# Minibinder substitutions against an SRPBCC domain-containing protein

The target was an SRPBCC domain-containing protein from Euryhalocaulis.

Target sequence: MRILTGALLAAGLAAPMAAQAKTEQFTTQGYSISQSYEIAADPQTVFDAATGDVSGWWDHSFSRGFGMDPDEFYLEPKAGGHFIERFGDGAEVLHATVIYVKPGEALRFDGPLGFNGNAMNFVVSYKLSPTEAGTQFDVLVNISGQINEQGAQAAAGVWDHFIGDRLKTYVEAECHERPDEPCSAFEESGVEEGEDEGDAEQ

Starting minibinder: SRTKFELLLDKMLMIYMIAKPDFNDTEAIDELYEESVEEMEEVAEEAAEEGEEGDDESPETKAALQEIFDAFLDELEELRR

Predicted structure:
């Protein structure tokens, strides 16, 4: 324990506006989120879309690292592989490391995800099983650290959005087959794609 | 499934938690505030247009969600200079 300014604080002397050392306690908690989705494609197709370059289906409005979109957003499907964002100025965010993989069937990764300034961690497990309609995609998210029940419920909603809506839409619209093109299934319906005349509405 | 308002609140809480360790950057707080207001207005406009077939929550539920959103904006406002 350093006592750099402790005696000065006790004396009440006119110390300069120097900051004091400050400690605050926080509560740690654990939560488990379990959700299941059906995606109309075979398990290997879904697995390949859910891994690798995920930038095509990721909703970047949820994670604006450094105030900009990444140049790369990649989930490498091998043990020791990185789930990582890379930016044009050399900045990087390591969201997780892959700790278990069975291609087309299972993936598990471990890390803070976007919460890397907080004392918390996620262990995320994907499990893919064939169904008559395609794939059952099971997600288990185990969360520990600086989180409360409200945060865990919000995380559940976010995971539902990313897997149950974004990934599902991306794959079922076959956007994974043209990853260099924007996925038109994510555009607003009815207004932007119609025969509107742009600026001159009557 | 979640309503558009519930998803918006989930998003704002997650972005707040992501940004919180860096809240010595007032530009980041200002951007989050402005984006949150714009997105709430957009969701409210979409809900008004979809009145008969939209995601219909009770008036009491919508009022409670609005109060949570307003409290979130107040917290961001307190963090701004």
């Amino acid at each position: 324990m350093r006592i750099l300014t402790g005696a000065l604080l006790a004396a009440g002397l006119a110390a300069p506006m120097a900051a004091q050392a400050k400690t605050e306690q926080f509560t740690t908690q654990g939560y488990s989120i379990s959700q299941s989705y059906e995606i109309a494609a075979d398990p290997q197709t879904v697995f390949d879309a859910a891994t690798g370059d995920v930038s095509g289906w990721w909703d970047h409005s949820f994670s604006r690292g450094f105030g900009m979109d990444p140049d790369e957003f990649y989930l490498e499907p091998k043990a020791g592989g990185h789930f990582i964002e890379r930016f044009g100025d050399g900045a990087e965010v390591l969201h997780a490391t892959v700790i278990y993989v069975k291609p087309g069937e299972a993936l598990r990764f471990d890390g803070p995800l976007g919460f890397n300034g907080n004392a918390m961690n996620f262990v995320v497990s994907y499990k893919l099983s064939p169904t008559e309609a395609g794939t059952q995609f099971d997600v288990l998210v185990n969360i520990s650290g600086q989180i409360n029940e409200q945060g865990a419920q919000a995380a559940a909603g976010v995971w539902d959005h990313f897997i149950g809506d974004r990934l599902k839409t991306y794959v079922e619209a076959e956007c994974h087959e043209r990853p260099d093109e924007p996925c038109s299934a994510f555009e607003e319906s009815g207004v932007e794609e119609g025969e509107d005349e742009g600026d001159a509405e009557q | 499934s979640r309503t558009k308002f519930e998803l918006l609140l989930d998003k704002m809480l997650m972005i707040y938690m992501i940004a919180k360790p860096d809240f010595n950057d007032t530009e980041a707080i200002d951007e989050l505030y402005e984006e949150s207001v714009e997105e709430m207005e957009e969701v409210a406009e979409e809900a008004a247009e979809e009145g008969e077939e939209g995601d219909d929550e009770s008036p009491e539920t919508k009022a409670a969600l609005q109060e949570i959103f307003d409290a979130f904006l107040d917290e961001l406002e307190e963090l701004r200079r």

All structures and binding outcomes here were predicted by computation, and none was measured.

## 1. I15Y and M17T

For I15Y with M17T, predicted binding was lower than for the starting design, which remained the incumbent. In binder helix 1, Ile15 became a bulky aromatic residue and Met17 a short polar one. Neither design had a reliable placement on the target, so contacts could not explain the loss.

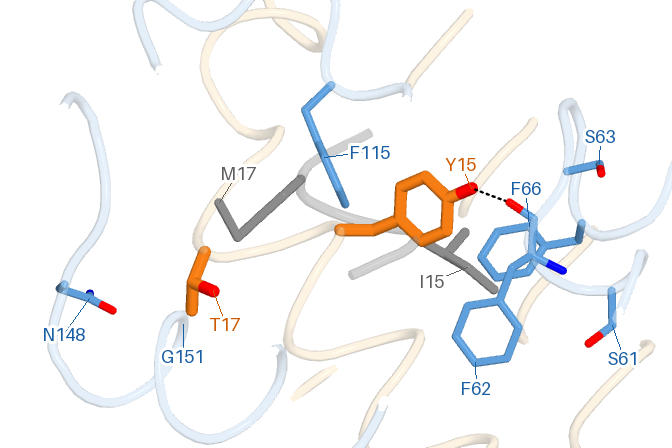
I15Y and M17T (old side chains gray, new ones orange), with target residues in blue, including Phe62, Phe66 and Phe115. These views use one predicted model apiece and draw its polar contacts as dashes; the description keeps to bonds found in a majority of the models.

## 2. D10K and E46L

The D10K and E46L mutant was predicted to perform worse than the incumbent. It reversed a charge in binder helix 1 and replaced an acid in helix 2 with a hydrophobic side chain. Its position on the target stayed uncertain, and neither substitution could be blamed alone.

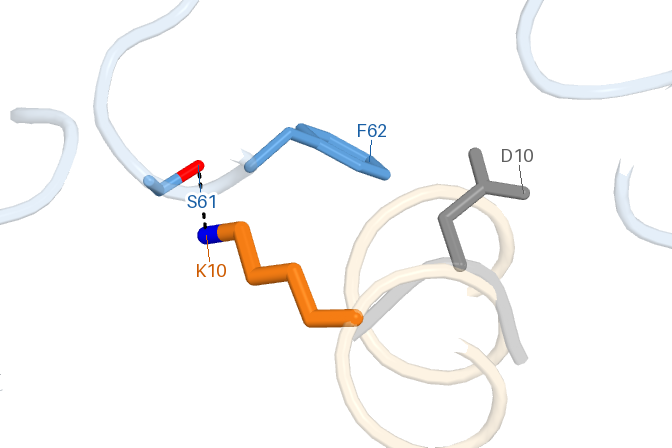
D10K with target Ser61 and Phe62, the old binder overlaid on the new pose.

## 3. M14Q and E35M

Computed against the incumbent, M14Q with E35M was negative for binding. Binder helix 1 traded a hydrophobic methionine for a polar amide, while helix 2 gained a methionine in place of an acid. Losing hydrophobic surface at position 14 may have hurt, but there were no dependable contacts to support this.

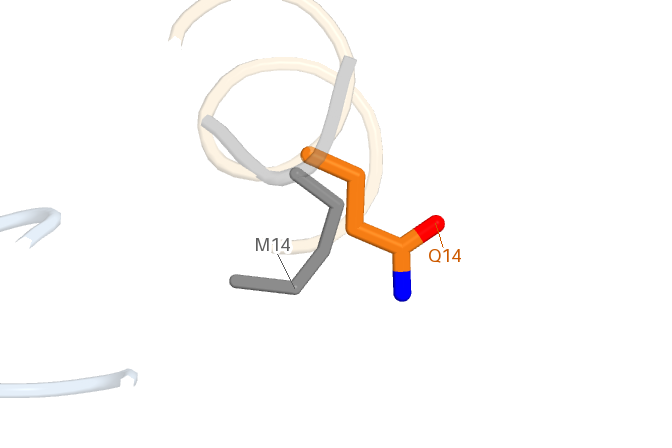
M14Q, with the old binder overlaid on the new pose and no target residue near enough to draw.

## 4. L13Q and I15M

The binder carrying L13Q and I15M matched the incumbent in predicted binding. Unlike the incumbent, it settled into a defined position. In helix 1, Gln13 hydrogen-bonded to target Gln150 and rested against both that residue and Ala154, while binder Met15 only grazed target Phe62 and Ser63. These contacts brought no clear advantage, and the pair was not kept.

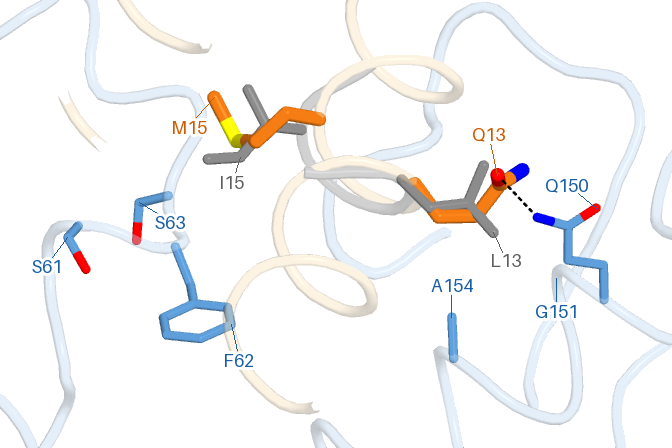
L13Q and I15M, with target residues including Phe62, Ser63, Gln150 and Ala154.

## 5. E77D

For E77D, modelled binding held steady. The substitution shortened an acidic side chain in binder helix 3 while preserving its charge. Asp77 made no lasting contact with the target, and Glu77 was retained.

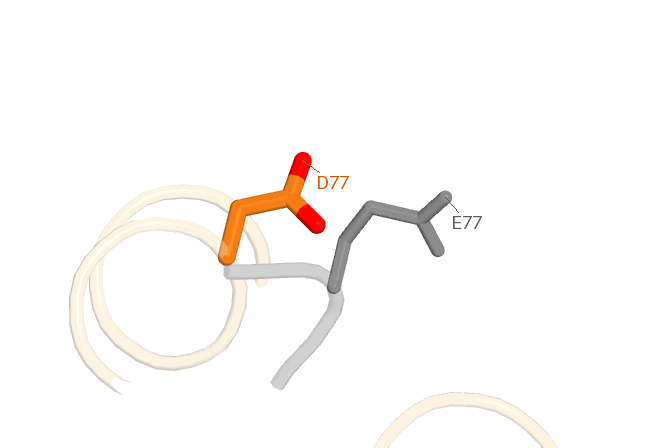
E77D, with no target residue close enough to draw.

## 6. D56E

The D56E mutant performed on par with the incumbent in the predictions and was not adopted. The longer acid sat in a binder loop without consistently reaching the target, which probably explained why this conservative substitution mattered little.

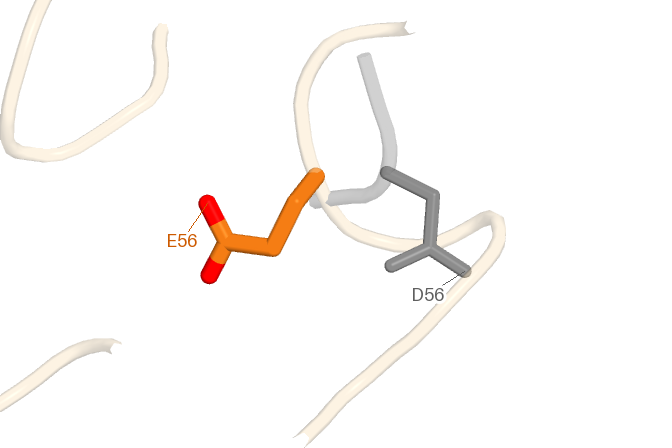
D56E, with no target residue within drawing range.

## 7. I18K

Compared with the incumbent, I18K was flat for computed binding. Lys18, in binder helix 1, lay against target Gly114 and Phe115. Lysine's long hydrocarbon stem may have stood in for isoleucine, though the incumbent's uncertain placement prevented a direct comparison. Ile18 stayed.

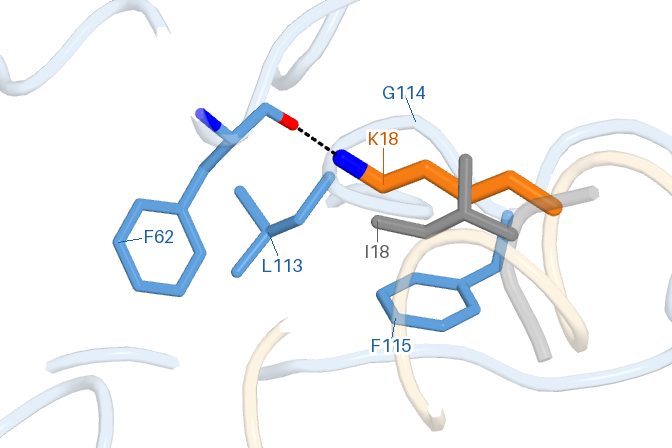
I18K with target Phe62, Leu113, Gly114 and Phe115.

## 8. I15F and E42Y

With I15F and E42Y, the binder was expected to bind about as well as the incumbent. The substitutions added aromatic rings to helices 1 and 2, but the extra packing surface produced no well-defined binding arrangement. Neither was carried forward.

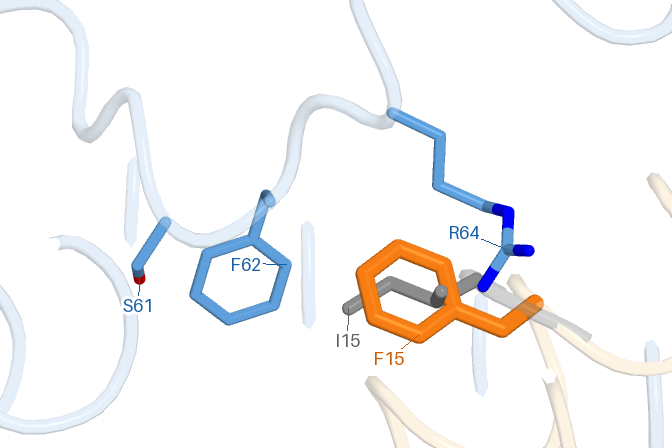
I15F with target Ser61, Phe62 and Arg64.

## 9. K11R

For K11R, predicted binding was essentially unchanged. Arginine preserved the positive charge in binder helix 1 while spreading it over a broader group. Neither version could be placed reliably enough to compare contacts, and Lys11 remained.

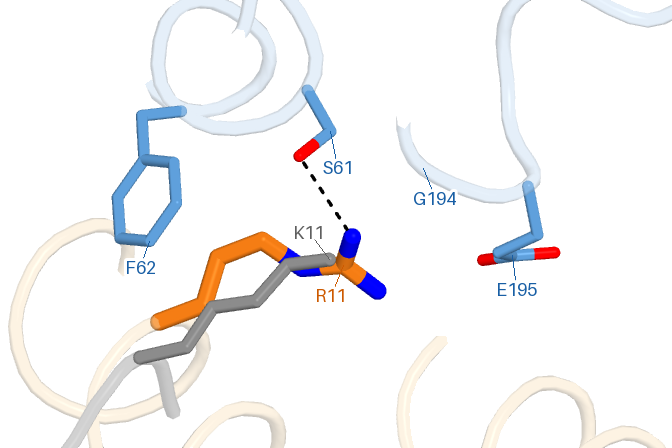
K11R with target Ser61, Phe62, Gly194 and Glu195.

## 10. M40L

The M40L mutant was predicted to perform far better than the incumbent, and replaced it. The binder now had a defined position on the target, yet Leu40, in helix 2, made no persistent contact there, so its own contacts did not explain the gain. Leucine is less flexible than methionine and favors helices, and it may have steadied the fold that presented the binding face.

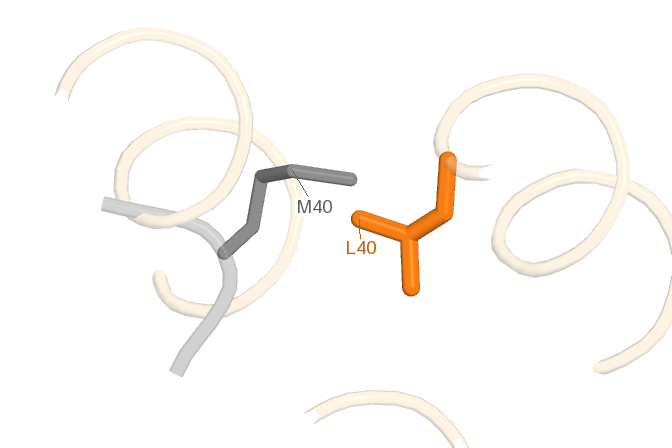
M40L, with the old binder superimposed on the new pose and no target residue close enough to show.

## 11. M14L and N24P

Computed against the M40L incumbent, M14L with N24P was positive for binding, and both substitutions were kept. In binder helix 1, Met14 had packed against target Phe62, Phe115, Gly151 and Ala154. Leu14 held the same contacts except that it exchanged Gly151 for Val158, suggesting that a branched side chain suited this hydrophobic patch.

Binder helix 3 also gained packing, with Phe69 on target Ser61 and Arg80 on target Phe66. Binder position 24 had no stable target contact before or after, although proline may have stiffened its loop. The credit could not be assigned to either substitution alone.

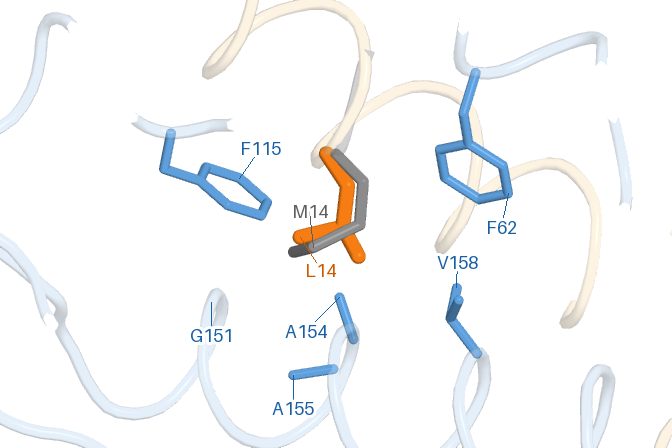
M14L, with target residues including Phe62, Phe115, Ala154 and Val158.

## 12. K4E

The binder carrying K4E matched the new incumbent in modelled binding and was set aside. Neither Lys4 nor Glu4, near the start of helix 1, engaged the target consistently, which probably made the charge reversal tolerable.

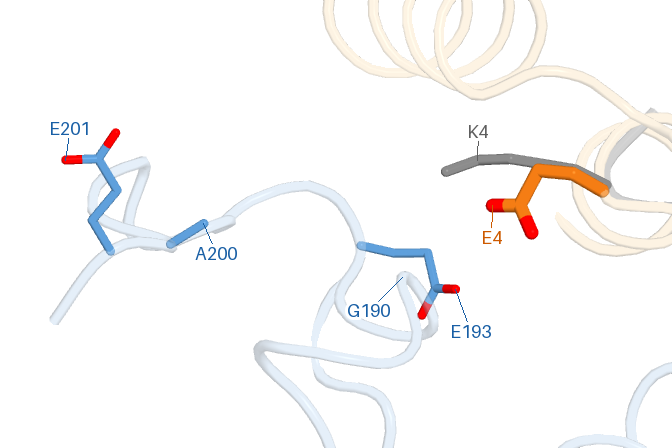
K4E with target Gly190, Glu193, Ala200 and Glu201.

## 13. Q66V and R80Y

For Q66V with R80Y, both in binder helix 3, predicted binding stayed level. Gln66 had lacked a regular partner, whereas Val66 packed against Val191 and Glu193 near the target's acidic C-terminus. Binder Arg80 had hydrogen-bonded to the backbone of target Gly65 and leaned on Phe66 and Gly67, and Tyr80 preserved none of this.

Elsewhere, target Glu193 gained packing from binder Leu8 and a salt bridge with Lys11, and binder Leu13 reached target Ala154. However, binder Ile18 lost target Gly65, and binder Leu73 lost its packing and backbone hydrogen bond with target Arg64. The gains and losses may have cancelled, and the incumbent stayed.

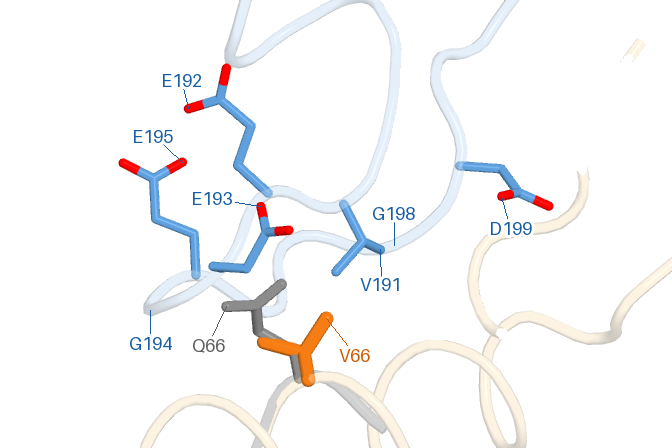
Q66V, with target residues including Val191, Glu192 and Glu193.

## 14. Q66M

The Q66M mutant was predicted to perform on par with the incumbent and was not kept. Like glutamine, methionine at this helix 3 position found no lasting partner on the target, so its greater hydrophobicity apparently went unused.

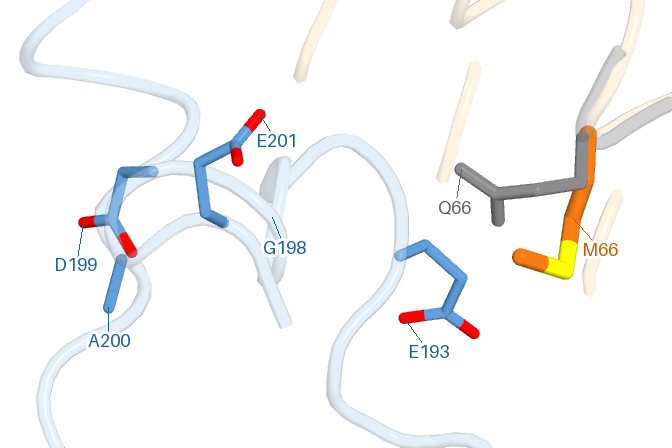
Q66M, with target residues including Glu193, Asp199 and Glu201.

## 15. K11R

Computed against the current incumbent, K11R was negative for binding, so lysine was retained. Both binder Lys11 and Arg11 formed a salt bridge with target Asp59, hydrogen-bonded to Ser61 and packed against Phe62, leaving the loss unexplained by contacts. The same substitution had been neutral in the starting design. Arginine's bulkier tip may have become a liability only once the interface was well defined.

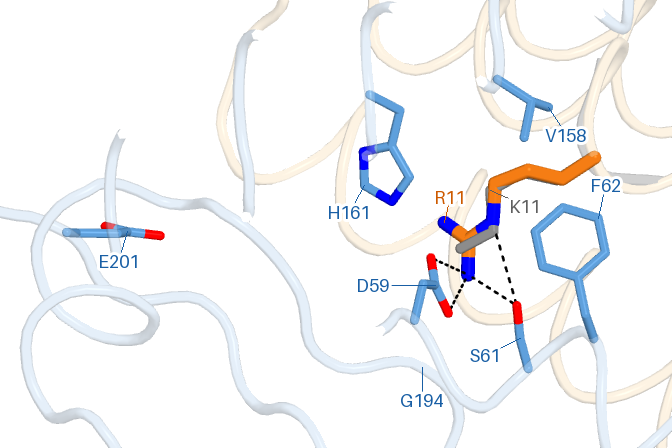
K11R, with target residues including Asp59, Ser61 and Phe62.

## The final design

The best design combined M14L, N24P and M40L. It had a confidently modelled interface and was predicted to bind far better than the start.

Final sequence: SRTKFELLLDKMLLIYMIAKPDFPDTEAIDELYEESVEELEEVAEEAAEEGEEGDDESPETKAALQEIFDAFLDELEELRR

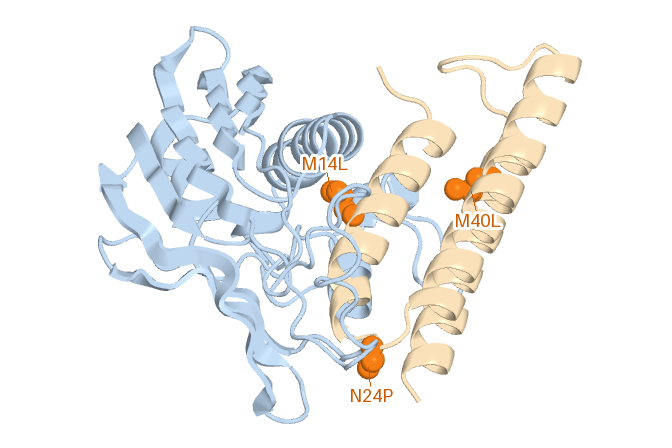
The final complex, with the target pale blue, the binder pale orange and side chains that differ from the start as orange spheres.

## What this target wanted from a binder

The predictions favored a largely hydrophobic face on binder helix 1. At its center, Leu14 met target Phe62, Phe115, Ala154 and Val158. Binder Ile15 added packing on target Phe62, Met17 on Phe115 and Met120, and Ile18 on Gly65, Phe66 and Phe115. Met17 also made a backbone hydrogen bond to target Asn118. Beside this patch, binder position 11 favored lysine as the partner for target Asp59 and Ser61.

Binder helix 3 supplied complementary charge and further packing. Its acidic Asp74 and Glu77 formed salt bridges with target Arg64, against which binder Leu73 also rested. Binder Phe69 met target Ser61, and the long hydrogen-bond donor Arg80 reached the backbone of target Gly65.

The predictions also strongly favored leucine at binder position 40, outside the interface, while Leu14 and Pro24 were favored as a pair. They argued against arginine at position 11 in the established interface, and against I15Y with M17T, D10K with E46L, and M14Q with E35M, each tested only as a pair in the starting design. Extra contacts with the target's acidic tail offered no net predicted benefit when contacts around target Arg64 to Gly67 were given up.